An exposed strand flanked by charged helices poses a mixed chemical problem. Its backbone needs precisely placed hydrogen-bond partners, the nonpolar side chains around it need cover, and the neighbouring charges are costly to bury unpaired. Such was the site on this target, the bacterial enzyme D,D-heptose 1,7-bisphosphate phosphatase, and the binder was a nanobody. All structures and binding effects described here were computed, not measured in a laboratory.

Target sequence: MPKPAIFLDRDGTLIEERHYLSEPAQVSIFPGAIEALSQLSQAGYALVIVTNQSGIGRGLFTEDQLAIVHRHLEKSLADGGVSLDGIYHCPHAPDQACECRKPLPGLVRRACDDLGLDPARSWVIGDKPADVALGMNVGARPILVLTGYGESSRTAPEVAAASAHIAEDLPSATRFILDSH

Starting nanobody: EVQLVESGGGLVQPGGSLRLSCAASGFTIDDVKHIGWVRRAPGKGEELVARLYRSNDHTSYADSVKGRFTISADISKNTAYLQMNSLRVEDTAVYYCAKADSIFYSGGGYFDYWGQGTLVTVSS

Backbone model:
């Protein structure tokens, strides 16, 4: 039976928002995020990051630079006892044709196929309207967090249309998910 | 030295079968996160055809090949395979074996290491 997952945005949700983050030193994990992810993993959720990284398509940094950042993030989480199941990114600029830039479903569909995941039993957590729309597009349950761009996102049509749950931060989103059992 | 060496390509008629091999050396195939087959047809970009996740043996396929192609690995021979059945003219491409040691995926097709490729031609 396919496993449920947490499809998690990186910037503004797991780590502090940095414009075109391209270096490991810029990674700052939000307080309480590691414990929240640990609780979700213990509850049986796969942990999958799904992120738009248009800096690559815009020529601001490379795939190799991003991989160094993501290895650092992976290690930082592992040092806190959290193991990610995947990190899936779209490298395209907004004006490039692709199937993977959120809210398009390509990254989630690929992760579900690769990892044996069931989107109908899964959640999408993010701070932007595209994350909420992604949840709707793949049949997962969206949660908007108010960190990062979340306060400005909460009035977006996508949030209203999805009737998305609004949580203060990732720890609060986690409590909602776990209480929904 | 890390190497991935593809073999088994060649000329085949439509409806035929080929089995591609990817012999690994310089590392143990069981230690990578995933193995993939990527193809490049003339005038087209790269298409991820098949992927095998080593941690759970989960496989995934491009829609264009589902039901016709099967990726597998033989740890004792340190080799991955792509069984290609019911071949079509549009399957004509250079096929590359690739590996990744990380859980990272790019929508643009990132792998850590690529082989040199083997040509498959499907033609009457």
């Amino acid at each position: 039976m396919p496993k449920p997952a947490i499809f998690l945005d990186r910037d503004g949700t797991l780590i502090e928002e940095r414009h075109y983050l391209s270096e490991p030193a810029q990674v700052s994990i939000f307080p309480g995020a590691i414990e929240a992810l640990s609780q979700l993993s213990q509850a049986g959720y796969a942990l999958v990051i799904v992120t738009n990284q248009s800096g690559i398509g815009r020529g601001l940094f490379t795939e190799d630079q991003l991989a160094i950042v993501h290895r650092h993030l992976e290690k930082s989480l592992a040092d806190g006892g959290v193991s990610l199941d995947g990190i899936y990114h779209c490298p395209h600029a907004p004006d490039q044709a692709c199937e993977c830039r959120k809210p398009l479903p390509g990254l989630v569909r690929r992760a579900c196929d690769d990892l044996g995941l069931d989107p109908a039993r899964s959640w999408v957590i993010g701070d932007k309207p595209a994350d909420v729309a992604l949840g709707m597009n793949v049949g997962a349950r969206p949660i908007l967090v108010l960190t990062g761009y979340g306060e400005s996102s909460r009035t977006a049509p996508e949030v209203a249309a999805a009737s998305a749950h609004i949580a203060e931060d990732l720890p609060s989103a986690t409590r909602f998910i776990l209480d929904s059992h | 030295e890390v190497q991935l060496v593809e073999s088994g390509g060649g000329l085949v008629q439509p409806g035929g079968s080929l089995r591609l091999s990817c012999a690994a050396s310089g590392f143990t195939i069981d230690d990578v996160k995933h193995i993939g087959w990527v193809r490049r047809a003339p005038g087209k970009g790269e298409e991820l055809v098949a992927r095998l996740y080593r941690s759970n043996d989960h496989t995934s396929y491009a829609d264009s090949v589902k039901g016709r192609f099967t990726i597998s690995a033989d740890i004792s021979k340190n080799t991955a395979y792509l069984q290609m059945n019911s071949l079509r003219v549009e399957d004509t491409a250079v096929y590359y074996c690739a590996k990744a040691d990380s859980i990272f995926y790019s929508g643009g097709g990132y792998f850590d290491y690529w082989g040199q490729g083997t040509l498959v031609t499907v033609s009457s």

Numbering runs sequentially along each chain, without an antibody scheme. In the starting model, the binder's CDR3 loop lay along the target strand from Gly86 to His89, while CDR2 met target Asp113 and Asp114. Each design below added mutations to the best binder so far, called the parent.

## Design 1: Tyr104 and Arg105

Introducing tyrosine in place of Phe104 and arginine in place of Tyr105 left predicted affinity about the same. Binder Tyr104 still touched target Ala67 and His70 but exchanged Arg71 and Ile87 for His89. Binder Arg105 gave up backbone hydrogen bonds to the strand and formed a salt bridge with target Asp114, close to the like charge of target Arg110. The pose shifted, and gains and losses may have cancelled. The parent was kept.

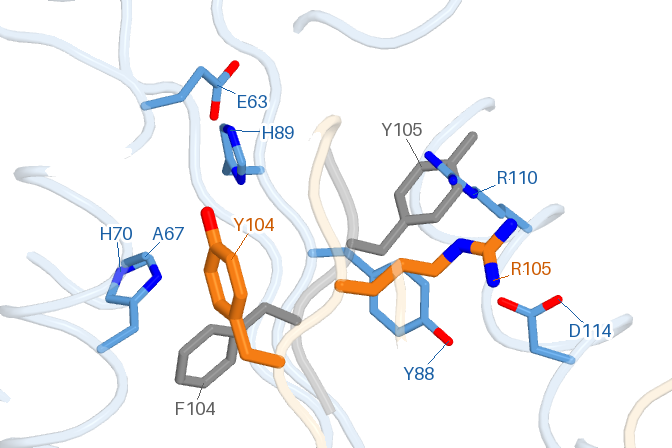
Tyrosine in place of Phe104 and arginine in place of Tyr105 near target His70, Arg110 and Asp114, with old side chains gray, new ones orange and target residues blue. These views use one predicted model apiece and draw its polar contacts as dashes; the description keeps to bonds found in a majority of the models.

## Design 2: Met105 and Ile106

Swapped into the parent, methionine in place of Tyr105 and isoleucine in place of Ser106 severely impaired predicted binding. The tyrosine had rested against target Tyr88, Leu107 and Arg110, and the serine had hydrogen-bonded to target Glu63 and His89. No reliable pose emerged, but losing both a flat ring and a small polar group was a plausible cause.

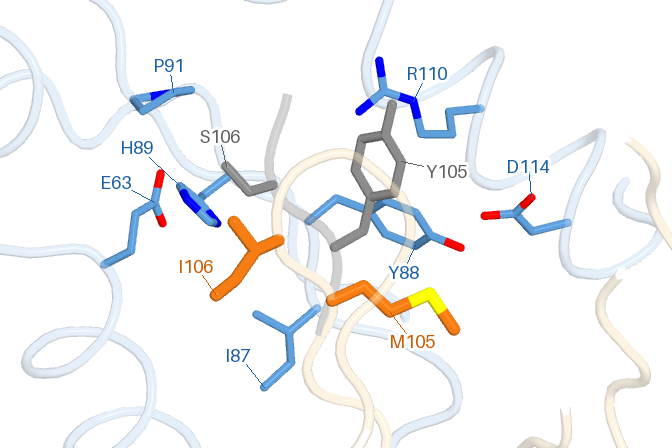
Methionine in place of Tyr105 and isoleucine in place of Ser106, with target Glu63, Tyr88 and His89.

## Design 3: Leu103 and Arg105

With leucine in place of Ile103 and arginine in place of Tyr105, computed binding went down sharply. The isoleucine had fitted against target Glu74 and Leu84 through Gly86, while the variant could not be placed with confidence. Arginine had been tolerated in design 1, which cast suspicion on leucine's different branching, though neither mutation was tested alone.

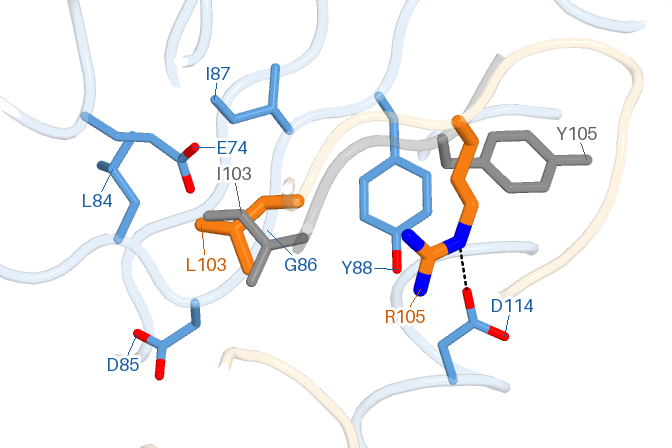
Leucine in place of Ile103 and arginine in place of Tyr105, with target Glu74, Ile87 and Tyr88.

## Design 4: Tyr58 and Tyr107

When tyrosine was put in place of both His58 and Gly107, the modelled interaction weakened. The histidine had hydrogen-bonded to the backbone of target Asp113, and the glycine had paired backbones with target His89. The new pose was uncertain, but a large ring may have prevented the close approach that glycine allowed.

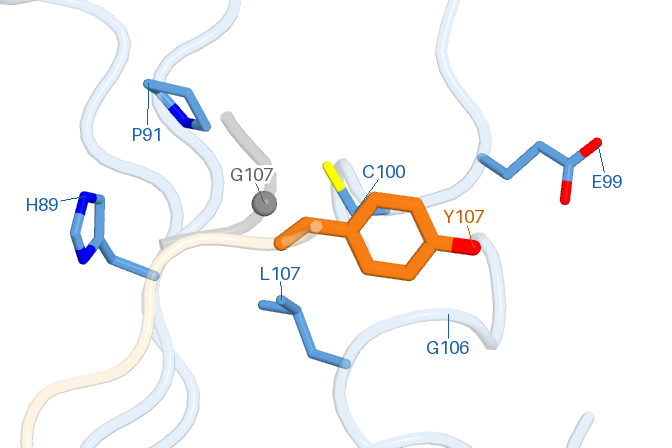
Tyrosine in place of Gly107, with target His89, Pro91 and Cys100.

## Design 5: Arg58 and Ala105

When arginine in place of His58 and alanine in place of Tyr105 entered the parent, predicted binding was weakened. Arginine might have suited target Asp113 and Asp114, where the histidine had sat, but alanine removed the ring that lay against target Tyr88. Without a dependable pose, their effects remained unclear.

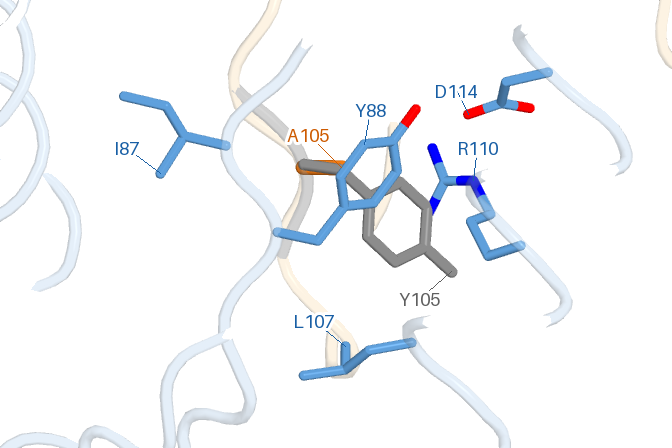
Alanine in place of Tyr105, with target Tyr88, Leu107 and Arg110.

## Design 6: Asp56 and Val104

Introducing aspartate in place of Asn56 and valine in place of Phe104 greatly lowered predicted affinity. The asparagine had only grazed target Leu115, whereas the phenylalanine had covered target Ala67, His70, Arg71 and Ile87. Valine may have been too short, or the added charge unwelcome near an acidic patch. No convincing complex was available to decide.

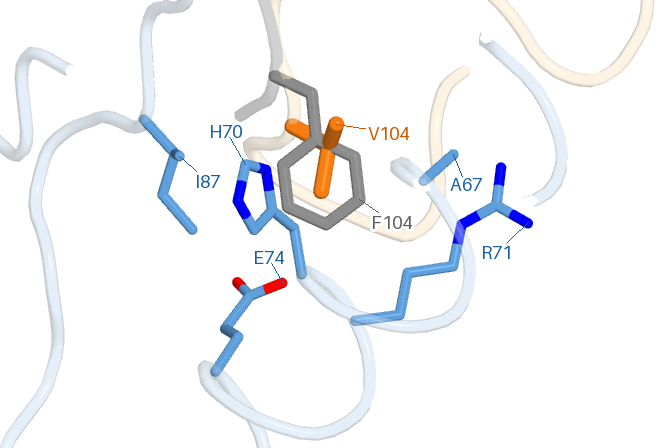
Valine in place of Phe104, with target His70, Arg71 and Ile87.

## Design 7: Ile53 and His106

Swapping in isoleucine in place of Tyr53 and histidine in place of Ser106 badly impaired computed binding. The geometry was unresolved, but isoleucine had no way to reproduce the tyrosine's hydrogen bonds to target Tyr88 and Asp114. Histidine may also have crowded the serine's spot beside target His89.

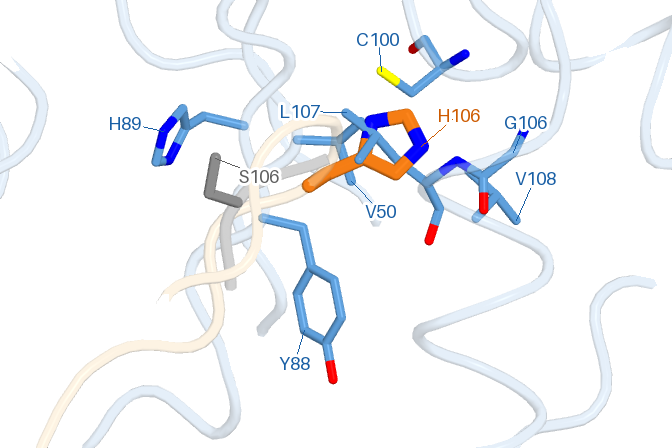
Histidine in place of Ser106, laid onto the parent's pose, with target Tyr88, His89 and Leu107.

## Design 8: Asp58, Thr106 and Ser107

With aspartate in place of His58, threonine in place of Ser106 and serine in place of Gly107, predicted binding fell steeply. Aspartate brought negative charge to a position that had touched target Asp113 and Asp114, and the other mutations enlarged residues that had bonded to target His89. Repulsion and crowding were both possible, though no trustworthy pose showed either.

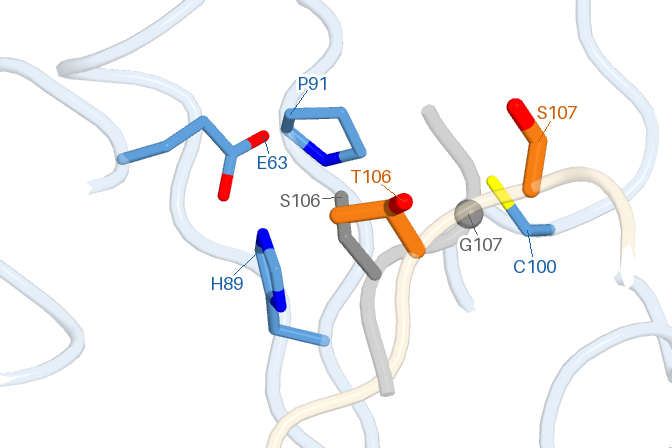
Threonine in place of Ser106 and serine in place of Gly107, with target Glu63, His89 and Pro91.

## Design 9: Val103 and Phe108

When valine in place of Ile103 and phenylalanine in place of Gly108 were applied, the modelled interaction became much weaker. Valine trimmed a side chain that had lain against target Leu84 through Gly86. The glycine had merely brushed target Pro91 and His92, but its flexibility may have mattered to the loop. The variant's contacts could not be established.

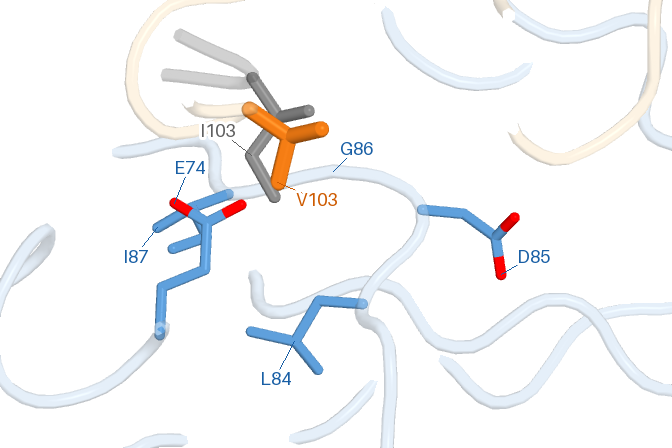
Valine in place of Ile103, with target Glu74, Leu84 and Ile87.

## Design 10: Asn53 and Leu105

When the parent received asparagine in place of Tyr53 and leucine in place of Tyr105, predicted binding was greatly weakened. Both tyrosines had engaged target Tyr88, one by hydrogen bonding and one by packing. The shorter replacements probably lacked the reach, although their placement was uncertain.

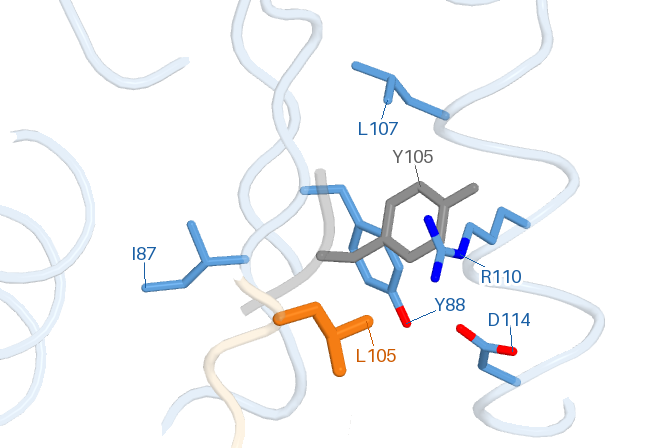
Leucine in place of Tyr105, with target Tyr88, Leu107 and Arg110.

## Design 11: Phe105 and Thr106

Introducing phenylalanine in place of Tyr105 and threonine in place of Ser106 sharply lowered expected affinity. Both original residues had bonded to target His89. Removing one hydroxyl and adding one methyl group left no credible pose, hinting at a tight fit along the strand, but the contacts did not explain so large a loss.

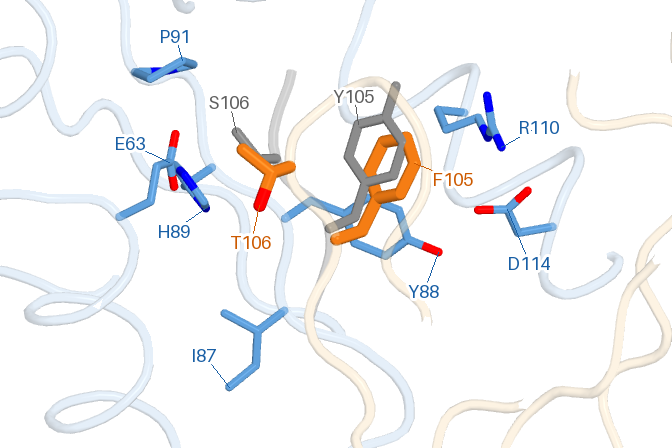
Phenylalanine in place of Tyr105 and threonine in place of Ser106, with target Glu63, Tyr88 and His89.

## Design 12: Val103, Asn104 and Thr112

Swapped into the parent, valine in place of Ile103, asparagine in place of Phe104 and threonine in place of Asp112 boosted predicted binding. The pose shifted. Binder Val103 only skimmed the strand, while Asn104 took over the backbone pairing with target Ile87 and leaned on target Tyr88. The salt bridge from binder position 112 to target Arg71 disappeared, and binder Tyr53 gained a hydrogen bond to target Asp85.

These exchanges did not obviously explain the gain, but they showed that valine, also present in design 9, could be accommodated. All three mutations were carried forward.

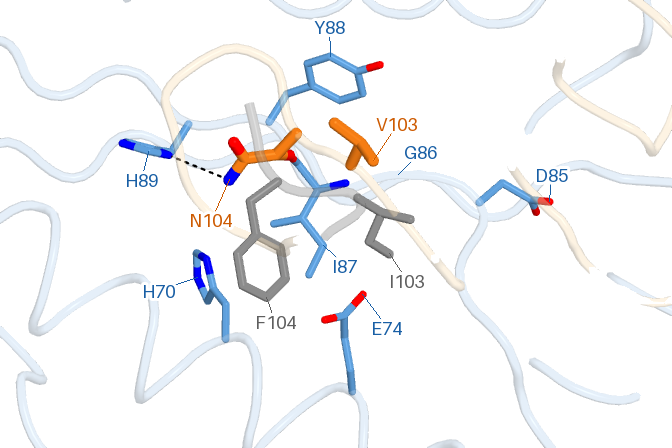
Valine in place of Ile103 and asparagine in place of Phe104, with target Asp85, Ile87 and Tyr88.

## Design 13: Trp55 and Asp102

With tryptophan in place of Ser55 and aspartate in place of Ser102, computed binding went down. The serines had hydrogen-bonded to target Lys3 and Glu74, respectively. Tryptophan now rested on target Lys3 and Gly44, and aspartate on target Ser83. Packing apparently failed to repay the lost bonds, and target Glu74 may have repelled the new acid.

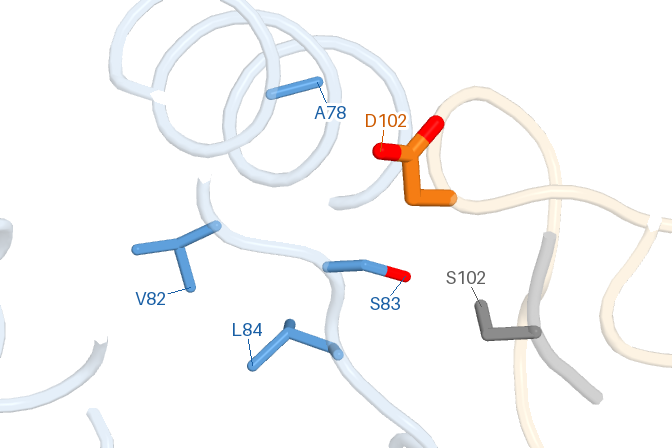
Aspartate in place of Ser102, with the parent laid onto the new pose, near target Ala78, Ser83 and Leu84.

## Design 14: Trp33 and His103

When tryptophan in place of Lys33 and histidine in place of Val103 were applied, the predicted interaction weakened drastically. Tryptophan could not replace the CDR1 lysine's salt bridge to target Asp85, and histidine may have been too bulky or polar beside target Gly86. The model settled on no clear arrangement.

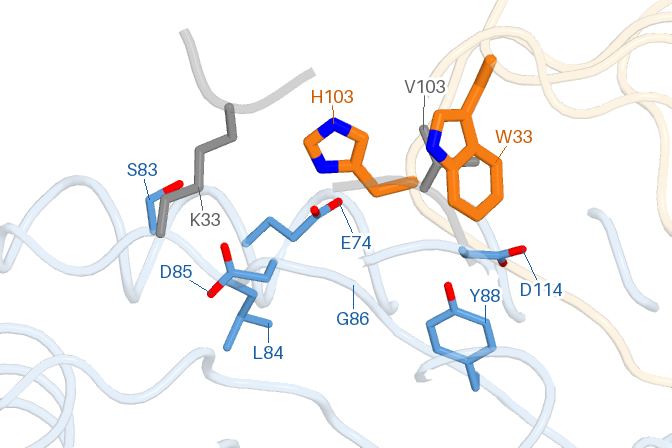
Tryptophan in place of Lys33 and histidine in place of Val103, with target Glu74, Asp85 and Gly86.

## Design 15: Arg33 and Ile104

When arginine in place of Lys33 and isoleucine in place of Asn104 were introduced, predicted binding was greatly improved. Arginine traded the salt bridge with target Asp85 for one with Glu74, adding hydrogen bonds to target Ser83 and the Leu84 backbone. Isoleucine dropped asparagine's backbone pairing but covered target His70, Arg71 and Ile87, much as phenylalanine once had. Binder Tyr105 also gained a hydrogen bond to target Arg110.

Renewed nonpolar packing and the added polar contacts could both have contributed. This design became the parent.

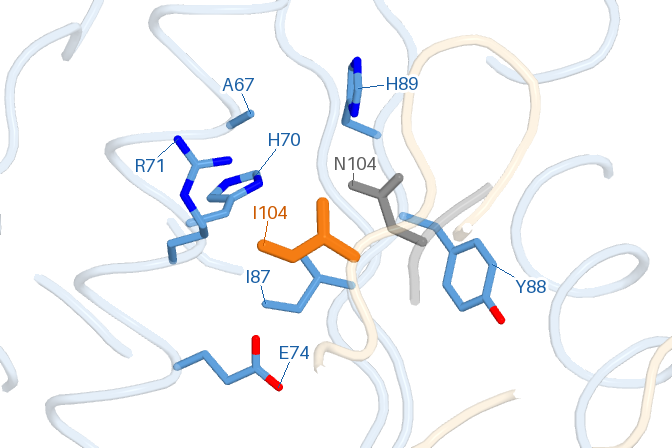
Isoleucine in place of Asn104, with target His70, Arg71 and Ile87.

## Design 16: Lys33 and Ile52

Introducing lysine in place of Arg33 and isoleucine in place of Leu52 raised predicted affinity. Lysine hardly reached target Glu74 and Ser83, and binder position 52 made no stable contact before or after. Binder Val103 gained packing against target Ile87, perhaps through a subtle loop adjustment, but the contacts offered little explanation. Both mutations were kept. Arginine's bonds had proved dispensable, suggesting that binder Ile104 mattered in the previous gain.

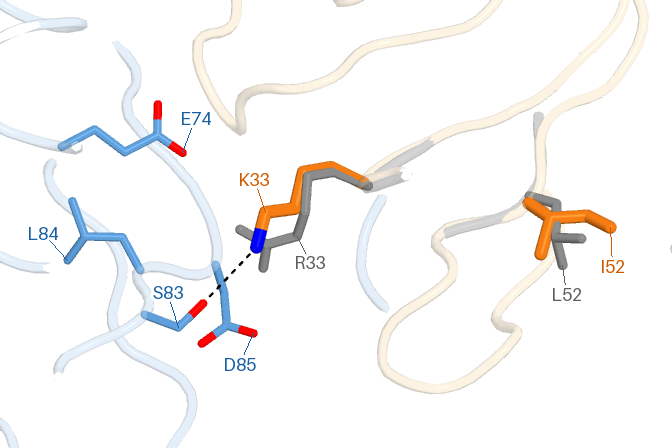
Lysine in place of Arg33 and isoleucine in place of Leu52, with target Glu74, Ser83 and Asp85.

## Design 17: Arg55 and Ala104

Swapped into the parent, arginine in place of Ser55 and alanine in place of Ile104 impaired predicted binding. Where serine had scarcely met target Asp85, arginine formed a salt bridge and also hydrogen-bonded to target Ser83. Alanine still touched target His70 and Arg71 but no longer reached Ile87, and binder Tyr105 lost its backbone bond to that residue. The looser hold on the strand seemed to outweigh the new polar contacts.

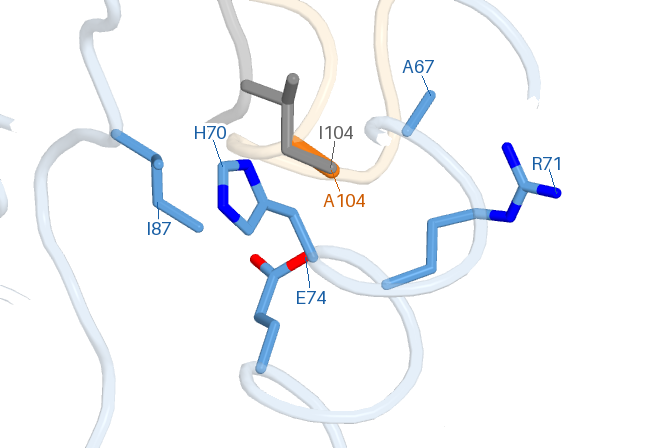
Alanine in place of Ile104, with target His70, Arg71 and Ile87.

## What the predictions favored

Design 16 was the best overall, with a confidently modelled interface and far better predicted binding than the start. Its net changes were isoleucine in place of Leu52, valine in place of Ile103, isoleucine in place of Phe104 and threonine in place of Asp112.

Final nanobody: EVQLVESGGGLVQPGGSLRLSCAASGFTIDDVKHIGWVRRAPGKGEELVARIYRSNDHTSYADSVKGRFTISADISKNTAYLQMNSLRVEDTAVYYCAKADSVIYSGGGYFTYWGQGTLVTVSS

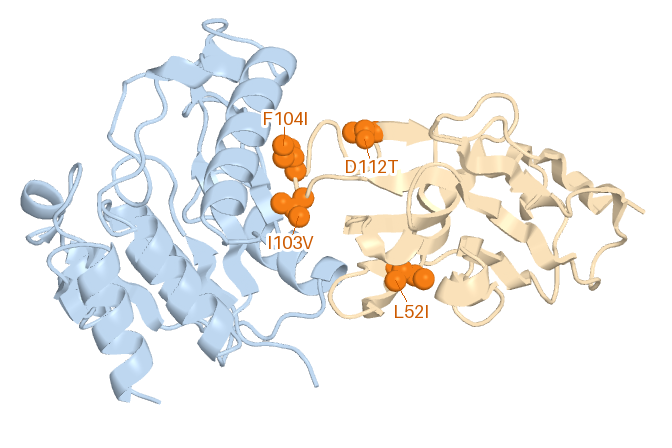
The final complex, with the target pale blue, the binder pale orange and side chains that differ from the start as orange spheres.

The predictions favored a binder that held target Ile87 through both backbone bonds and nonpolar packing. In CDR3, that meant a compact branched residue at 103, a hydrophobic residue at 104 able to span target His70, Arg71 and Ile87, and tyrosine at 105 against target Tyr88 and Arg110. Polar groups surrounded this core: binder Arg51 and Tyr110 engaged target Asp114, binder Tyr53 bonded to target Asp85, and binder Asn56 and His58 bonded to the target backbone.

Designs generally fared worse when they replaced binder Tyr53 or Tyr105, enlarged the small residues at 106 to 108, or put acids near the target's own. Because mutations always came in groups, these were tendencies rather than isolated effects. Extra salt bridges were no guarantee of better predicted binding, and a close fit along the strand appeared to matter more.